Interviewer: The target is a HEAT repeat domain-containing protein from Enterobacteriaceae: MNDAKSIINKYRSMSDSEKIEYLRGFNSSLDLMLANFLVDIVKDKSEDELLRIEAVKILGLYRGEYNDELIKKELLKLIVDEDDDEDLKVYIINAFSLMNISESDIDFFLSVIRGEYYILVKEAAFSLLVYHKNSTPAHNALNELLNDETFGKSAKRELNL

The starting minibinder is: LSKWVKRILFDVAMEMGFANVGQIIEIFEEEFPTEEDLEALDSMSEEELKEFLRKALEELRKQ

Predicted structure:
């Protein structure tokens, strides 16, 4: 009954306060059309930060059976965008913790940890690697961090060294 | 856990400075596995649920 087009049209007819409450009450499975609509909200720098954050949470919590690689690629672009809100980036990484993580995703988050990012963004990325440490790619990424000035001690602890 | 509980847990965990919401949700799903547990959580008001989750996360942090 509540298909993606109906949800999108209803959202677009609302005031900003109604939009926030509508997203907070979201209770539908995501298909690719609805997921792309939510990505558009997250990408819109002119949009209310609370709406962008609610959209990110829905993308993680309500992920459907669609191929999410394109959704993930769009979200990762926001992390590397120097002009985007740092708090939003932390929410994006935490939404990823609710998704299926590939080796390329692990490589990306390793590059965030080593790069020029806000410490809370780096901490979220590091915690994601630790969460997946039983996988070979994440285990290898933690080994590469043993000499990192910020995360080396934590990586050593997580690897039981 | 219901989606509603997970959304509240997401917010509370972020407010308290936890670094991995997926890990937190997985821990709570293991602690509240039964339909009876789910009904108890779903019957709370949002304010009651937030307070309950804050206390539970404080206990988790001590471990």
């Amino acid at each position: 009954m509540n298909d993606a087009k109906s949800i999108i049209n209803k959202y677009r007819s609302m005031s900003d306060s109604e939009k926030i409450e509508y997203l907070r009450g979201f209770n539908s499975s995501l298909d690719l059309m609805l997921a792309n609509f939510l990505v558009d909200i997250v990408k819109d720098k002119s949009e209310d930060e609370l709406l962008r954050i609610e959209a990110v949470k829905i993308l993680g919590l309500y992920r459907g059976e669609y191929n999410d690689e394109l959704i993930k690629k769009e979200l990762l672009k926001l992390i590397v965008d120097e002009d985007d809100d740092e708090d939003l980036k932390v929410y994006i990484i935490n939404a990823f913790s609710l998704m299926n993580i590939s080796e390329s995703d692990i490589d990306f988050f390793l590059s965030v940890i080593r790069g020029e990012y806000y410490i809370l963004v780096k901490e979220a990325a590091f915690s994601l690697l630790v969460y997946h440490k039983n996988s070979t790619p994440a285990h290898n990424a933690l080994n590469e961090l043993l000499n990192d000035e910020t995360f080396g001690k934590s990586a050593k602890r997580e690897l039981n060294l | 856990l219901s989606k509603w509980v997970k959304r509240i847990l997401f917010d509370v965990a972020m407010e308290m400075g936890f670094a991995n919401v997926g890990q937190i949700i997985e821990i709570f799903e293991e602690e509240f596995p039964t339909e009876e547990d789910l009904e108890a959580l779903d019957s709370m008001s949002e304010e009651e649920l937030k307070e309950f989750l804050r206390k539970a996360l404080e206990e988790l942090r001590k471990q």

Designer: All structures and binding changes here come from a model's assessment of each variant's interface, so they are computed rather than measured.

Interviewer: Is binding diminished when the binder has tyrosine in place of Lys3, glutamine in place of Phe10 and asparagine in place of Val21?

Designer: Yes, predicted binding falls sharply, and no reliable pose emerges. Phe10's ring originally lies against the target's Lys57, Leu61, Tyr91, Asn94 and Leu98. Polar glutamine probably suits that patch poorly, though the other swaps may contribute.

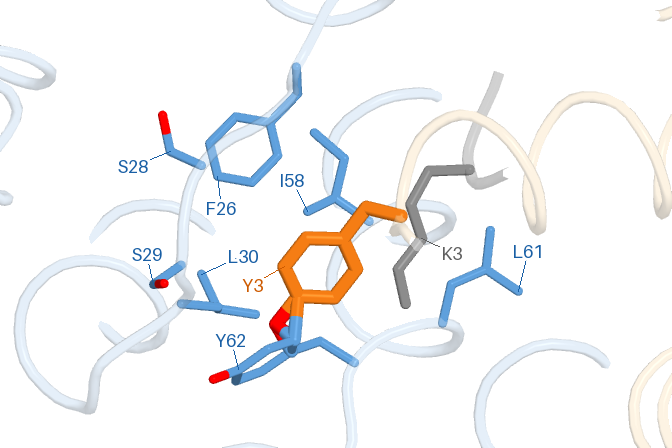
Tyrosine (orange) in place of the binder's Lys3 (gray), with target residues including Leu61 and Tyr62 in blue. Dashes in these pictures mark polar contacts in a single prediction; the discussion ignores those that don't recur across predictions.

Interviewer: Is alanine in place of the binder's Gly22 an upgrade or a downgrade?

Designer: A predicted upgrade, so this becomes the template, the design carried forward. This second-helix position trades a backbone hydrogen bond to target Ser97 for packing against target Leu98 and Tyr131. The methyl plausibly fills a small gap, and alanine also favors helices.

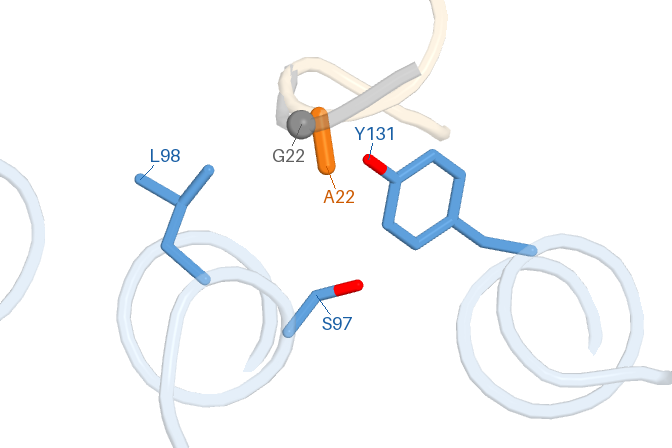
Alanine in place of Gly22, with target Ser97, Leu98 and Tyr131.

Interviewer: Is the binder stronger with valine in place of Phe10, tyrosine in place of Asp11 and serine in place of Asn20?

Designer: No, it is modelled as far weaker, with no dependable placement. Removing Phe10's ring and Asp11's salt bridge to target Lys57 could both hurt.

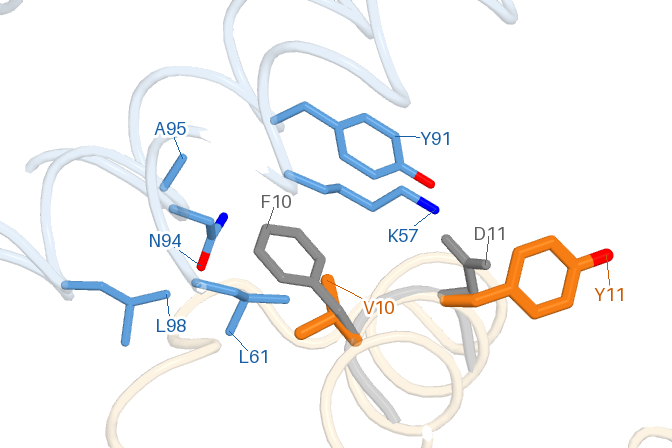
Valine and tyrosine in place of Phe10 and Asp11, overlaid on the template's pose near target Lys57 and Tyr91.

Interviewer: Does the binder sacrifice strength with leucine in place of both Lys6 and Ala19, and lysine in place of Phe10?

Designer: Yes, much predicted strength goes, and the pose is uncertain. One possible cause is putting a charge where the ring covers target Leu61 and Ala95, beside the target's positive Lys57.

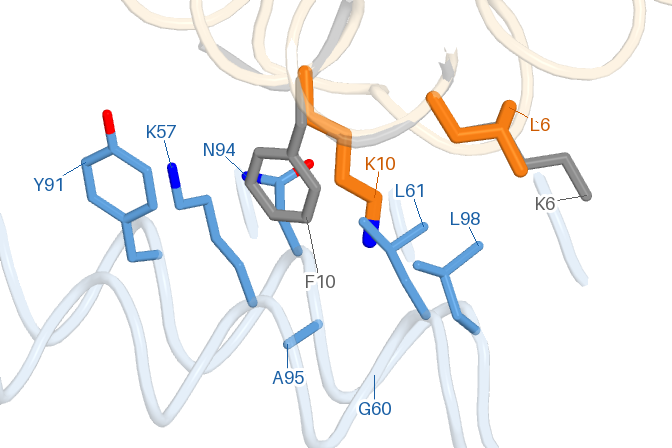
Lysine and leucine in place of Phe10 and Lys6, overlaid on the template's pose near target Lys57 and Leu61.

Interviewer: Is binding diminished with lysine in place of the binder's Phe10 and glycine in place of both Gln23 and Glu26?

Designer: Yes, greatly, according to the model, which cannot place this variant reliably. Besides the ring, it gives up side chains that meet target Tyr131, and the glycines may loosen the helix.

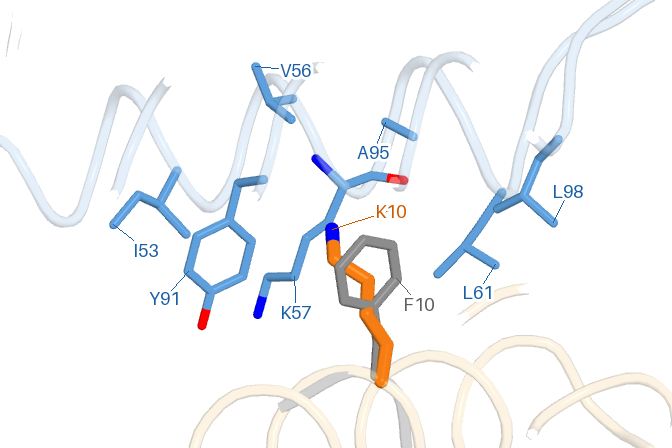
Lysine in place of Phe10, overlaid on the template's pose near target Lys57, Leu61 and Tyr91.

Interviewer: Upgrade or downgrade: serine in place of the binder's Arg7, glutamate in place of Gln23 and isoleucine in place of Phe28?

Designer: A computed upgrade, and the new template. In the first helix, Arg7 hydrogen-bonds to the backbone of target Leu23 and Arg24, whereas serine bonds to target Lys57. Glu23 stays against target Tyr131, and position 28 has no persistent contact either way. No swap can be credited alone.

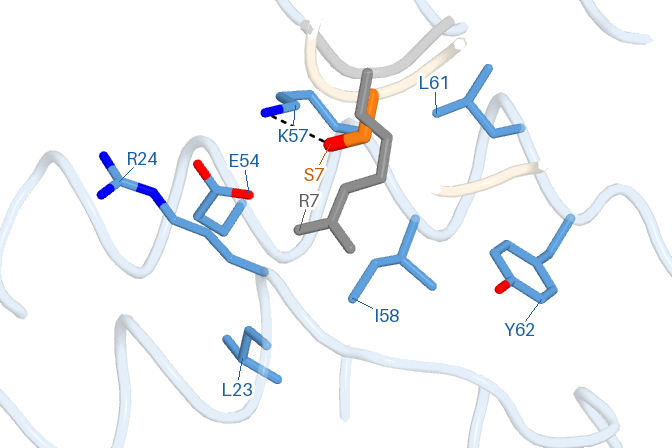
Serine in place of Arg7, with target Leu23, Arg24 and Lys57.

Interviewer: Is the binder stronger with tyrosine in place of Ser7, serine in place of Ala19 and threonine in place of Asn20?

Designer: No, it is predicted to be much weaker. Tyr7 and Ser19 hydrogen-bond to target Glu54 and Ser127, respectively, but Ser7's bonds to target Lys57 and Asn20's to target Ser97 disappear. The lost bonds may matter more.

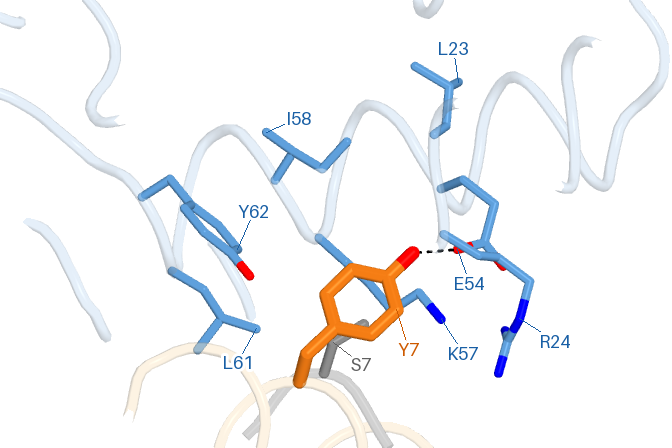
Tyrosine in place of Ser7, with target Arg24, Glu54, Lys57 and Leu61.

Interviewer: Does the binder sacrifice strength with isoleucine in place of Lys3, valine in place of Asn20 and methionine in place of Ala22?

Designer: Yes, the expected loss is large. The binder shifts, Val20 lacks asparagine's hold on target Ser97 and Tyr131, and Met22 keeps only target Tyr131. The binder's Val21 also leaves target Asn94, suggesting that this whole stretch is unseated.

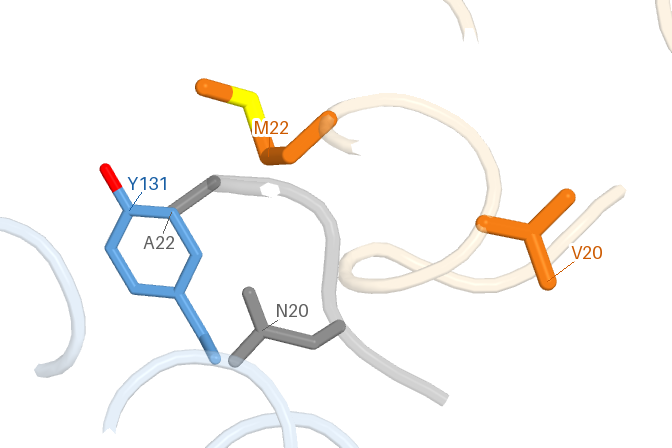
Methionine and valine in place of Ala22 and Asn20, near target Tyr131, with the old binder overlaid on the new pose.

Interviewer: Is binding diminished with tryptophan in place of the binder's Phe10?

Designer: No, predicted binding is about the same, and the template stays. The larger ring keeps phenylalanine's partners and adds target Leu61, while the binder's Met14 loses target Val90 and Asn94. Gains and losses may cancel.

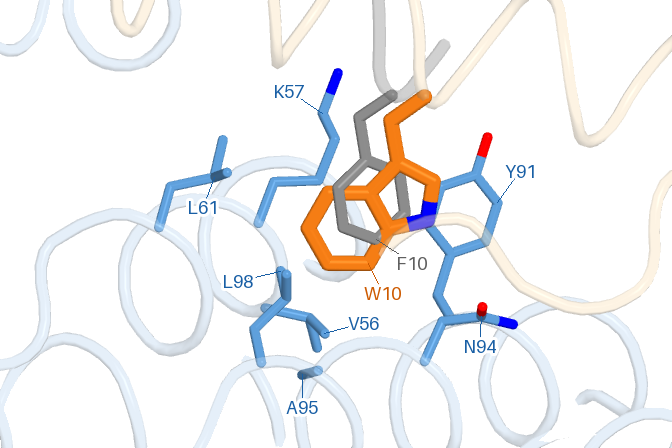
Tryptophan in place of Phe10, with target Leu61, Tyr91 and Leu98.

Interviewer: Is leucine in place of the binder's Asn20 an upgrade or a downgrade?

Designer: A steep downgrade in the model. Leucine in this loop rests against target Ser127, Leu128 and Tyr131, but cannot make asparagine's hydrogen bond to target Ser97. Greasy contact seems a poor substitute for that polar fit.

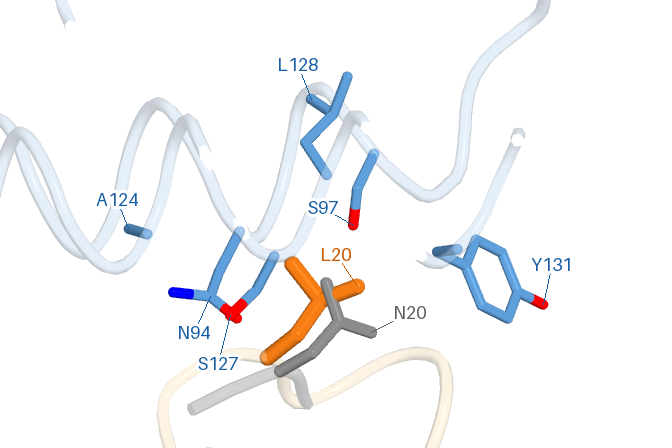
Leucine in place of Asn20, with target Ser97, Ser127, Leu128 and Tyr131.

Interviewer: Is the binder stronger with serine in place of Asp11, glutamine in place of Met14 and tyrosine in place of Ala22?

Designer: No, computed binding is far weaker, without a trustworthy pose. The swaps remove the charge paired with target Lys57 and the methionine lying on target Val90 and Tyr91. Tyrosine may also overfill alanine's space.

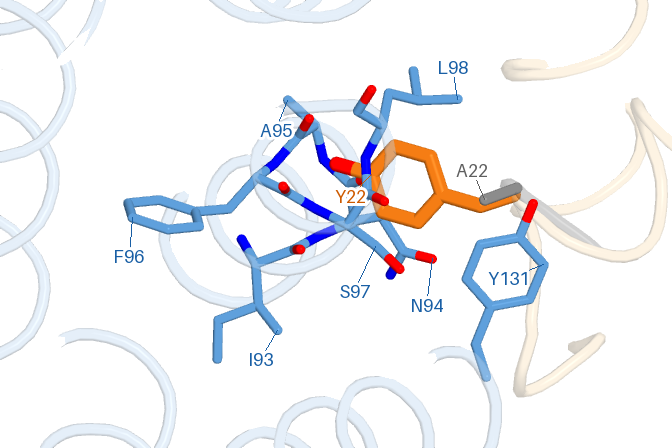
Tyrosine in place of Ala22, overlaid on the template's pose near target Ser97, Leu98 and Tyr131.

Interviewer: Does the binder sacrifice strength with leucine in place of both Phe10 and Ala22, tyrosine in place of Asn20 and arginine in place of Glu23?

Designer: Yes, a great deal is predicted to go. Leu10 no longer reaches target Tyr91, Ala95 or Leu98, Tyr20 lacks the bond to target Ser97, and Arg23 leaves target Tyr131. The damage may be shared.

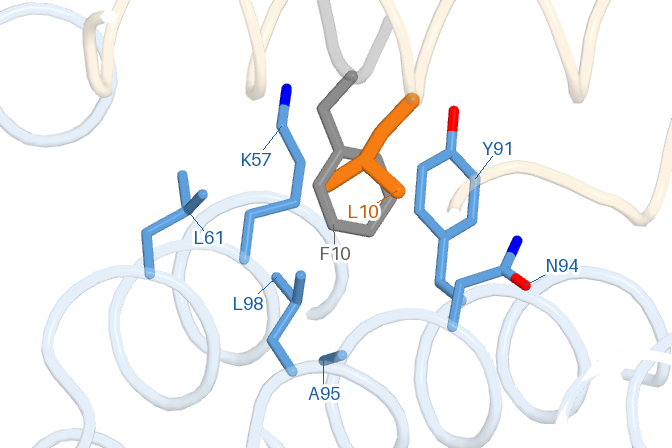
Leucine in place of Phe10, with target Lys57, Tyr91 and Asn94.

Interviewer: Is binding diminished with alanine in place of the binder's Glu23?

Designer: No, modelled binding is essentially undiminished, and the template keeps glutamate. Both residues touch target Tyr131, so the charge appears dispensable.

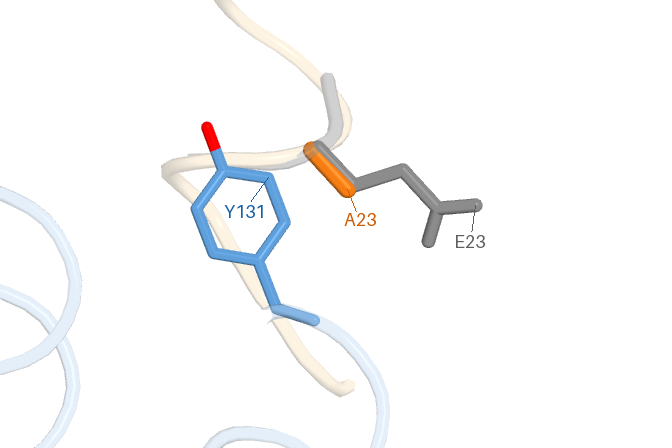
Alanine in place of Glu23, with target Tyr131.

Interviewer: Is methionine in place of the binder's Ala22, by itself, an upgrade or a downgrade?

Designer: A large predicted downgrade. Methionine keeps target Leu98 and Tyr131 and reaches target Arg63, but loses target Ser97, as does the binder's Asn20. A small side chain probably lets this region sit closer.

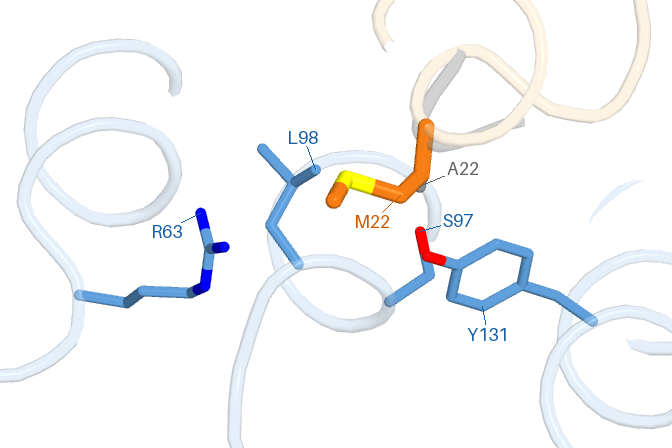
Methionine in place of Ala22, with target Arg63, Ser97, Leu98 and Tyr131.

Interviewer: Is the binder stronger with tyrosine in place of Lys6, methionine in place of Phe10, valine in place of Met14 and leucine in place of Asn20?

Designer: No, it is expected to be much weaker. The pose moves, Leu20 only grazes target Ser127, and the binder's Ala22 leaves target Ser97 and Leu98. Leu20 is costly alone, so the other swaps are hard to judge.

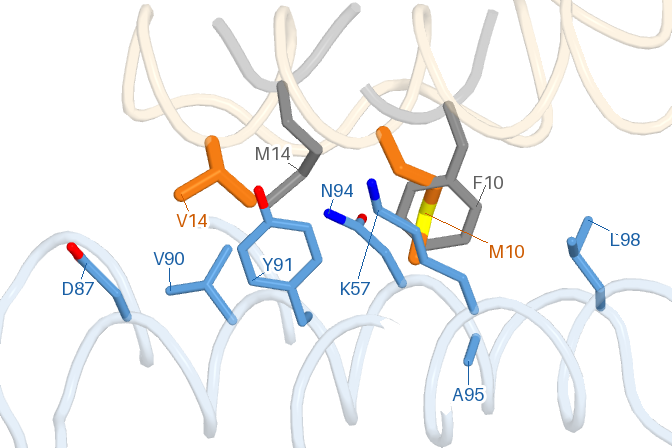
Methionine and valine in place of Phe10 and Met14, with target Asp87, Val90 and Tyr91.

Interviewer: Does the binder sacrifice strength with histidine in place of Lys3, tyrosine in place of Glu23, arginine in place of Ile25 and lysine in place of Glu46?

Designer: Yes, predicted strength drops heavily. His3 gains hydrogen bonds to target Tyr62 and the target's Leu23 backbone, while the binder's Ala22 loses target Ser97. The contacts don't explain so large a fall.

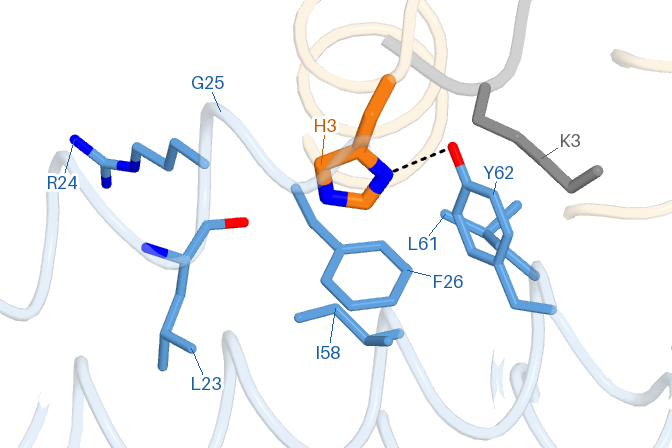
Histidine in place of Lys3, with target Leu23, Arg24 and Tyr62.

Interviewer: Is binding diminished with glycine in place of the binder's Phe10?

Designer: Yes, severely in the prediction, which finds no convincing pose. Glycine leaves no side chain to cover target Tyr91, Ala95 and Leu98. This lone swap points to the ring as an anchor.

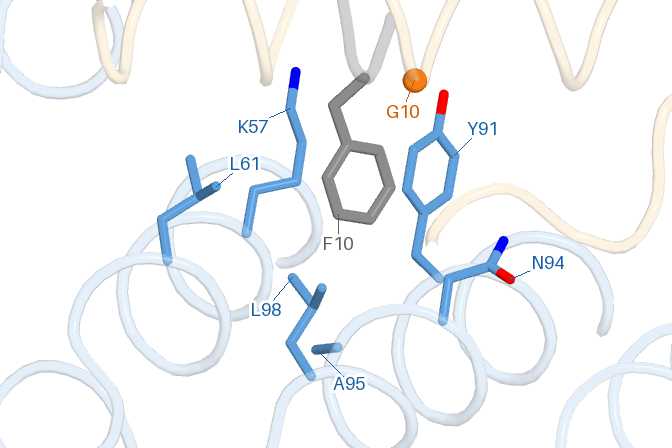
Glycine in place of Phe10, with target Tyr91, Ala95 and Leu98.

Interviewer: Upgrade or downgrade: tryptophan in place of the binder's Phe10, serine in place of Ala19, phenylalanine in place of Ile25 and lysine in place of Glu31?

Designer: A modelled upgrade, which becomes the template. Phe25 settles against target Leu61 and Leu98, which isoleucine only brushes, and Trp10 adds target Leu61. Ser19 makes a backbone hydrogen bond to target Asn94, while Lys31 has no lasting contact. Tryptophan alone is neutral, so fuller packing by Phe25 is a plausible contributor, though no variant isolates it.

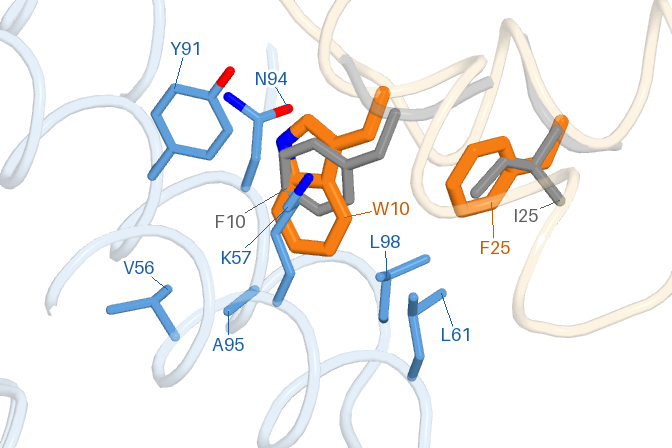
Tryptophan and phenylalanine in place of Phe10 and Ile25, with target Leu61, Tyr91 and Leu98.

Interviewer: Is the binder stronger with aspartate in place of Trp10?

Designer: No, it is computed to be far weaker. Aspartate keeps only target Lys57 and Tyr91, and the binder's Asn20 loses target Ser97 and Tyr131. A short, charged side chain apparently cannot cover this largely nonpolar patch.

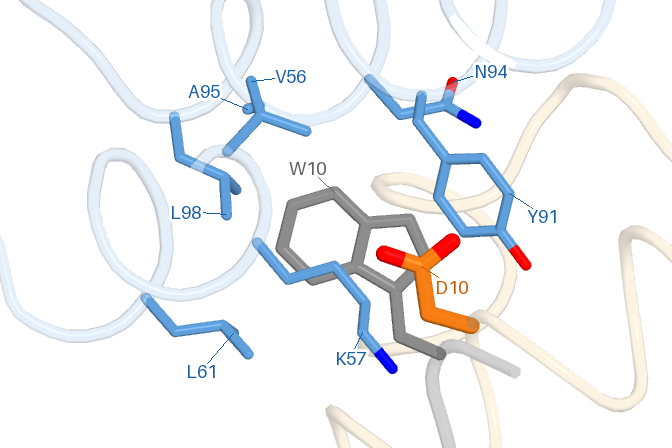
Aspartate in place of Trp10, with target Lys57, Leu61 and Tyr91.

Interviewer: Which design is best overall?

Designer: The template carrying Ser7, Trp10, Ser19, Ala22, Glu23, Phe25, Ile28 and Lys31, predicted to bind far better than the start: LSKWVKSILWDVAMEMGFSNVAEIFEIIEEKFPTEEDLEALDSMSEEELKEFLRKALEELRKQ

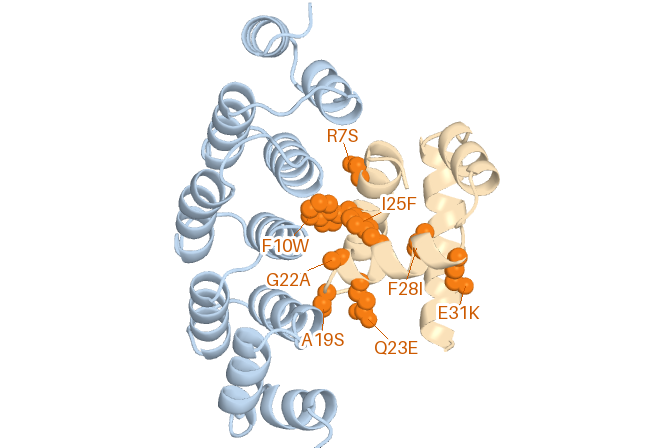
The final complex, with the target pale blue, the binder pale orange and side chains that differ from the start as orange spheres.

Interviewer: What does this target want from a binder?

Designer: The predictions favor a large aromatic, phenylalanine or tryptophan, at binder position 10, against the target's Lys57, Leu61, Tyr91, Asn94, Ala95 and Leu98. They also favor asparagine at 20 and alanine at 22, fitting closely against target Ser97 and Tyr131.

Serine at 7, bonding to target Lys57, and phenylalanine at 25, covering target Leu61 and Leu98, have support only in combinations. The binder's Asp11, salt-bridged to target Arg24 and Lys57, and Met14, against target Tyr91, look worth keeping, though neither is swapped alone. Binder position 23 accepts glutamate or alanine.

The predictions argue against tiny or charged residues at binder position 10, bulk at 22, and trading Asn20's hydrogen bond for hydrophobic contact.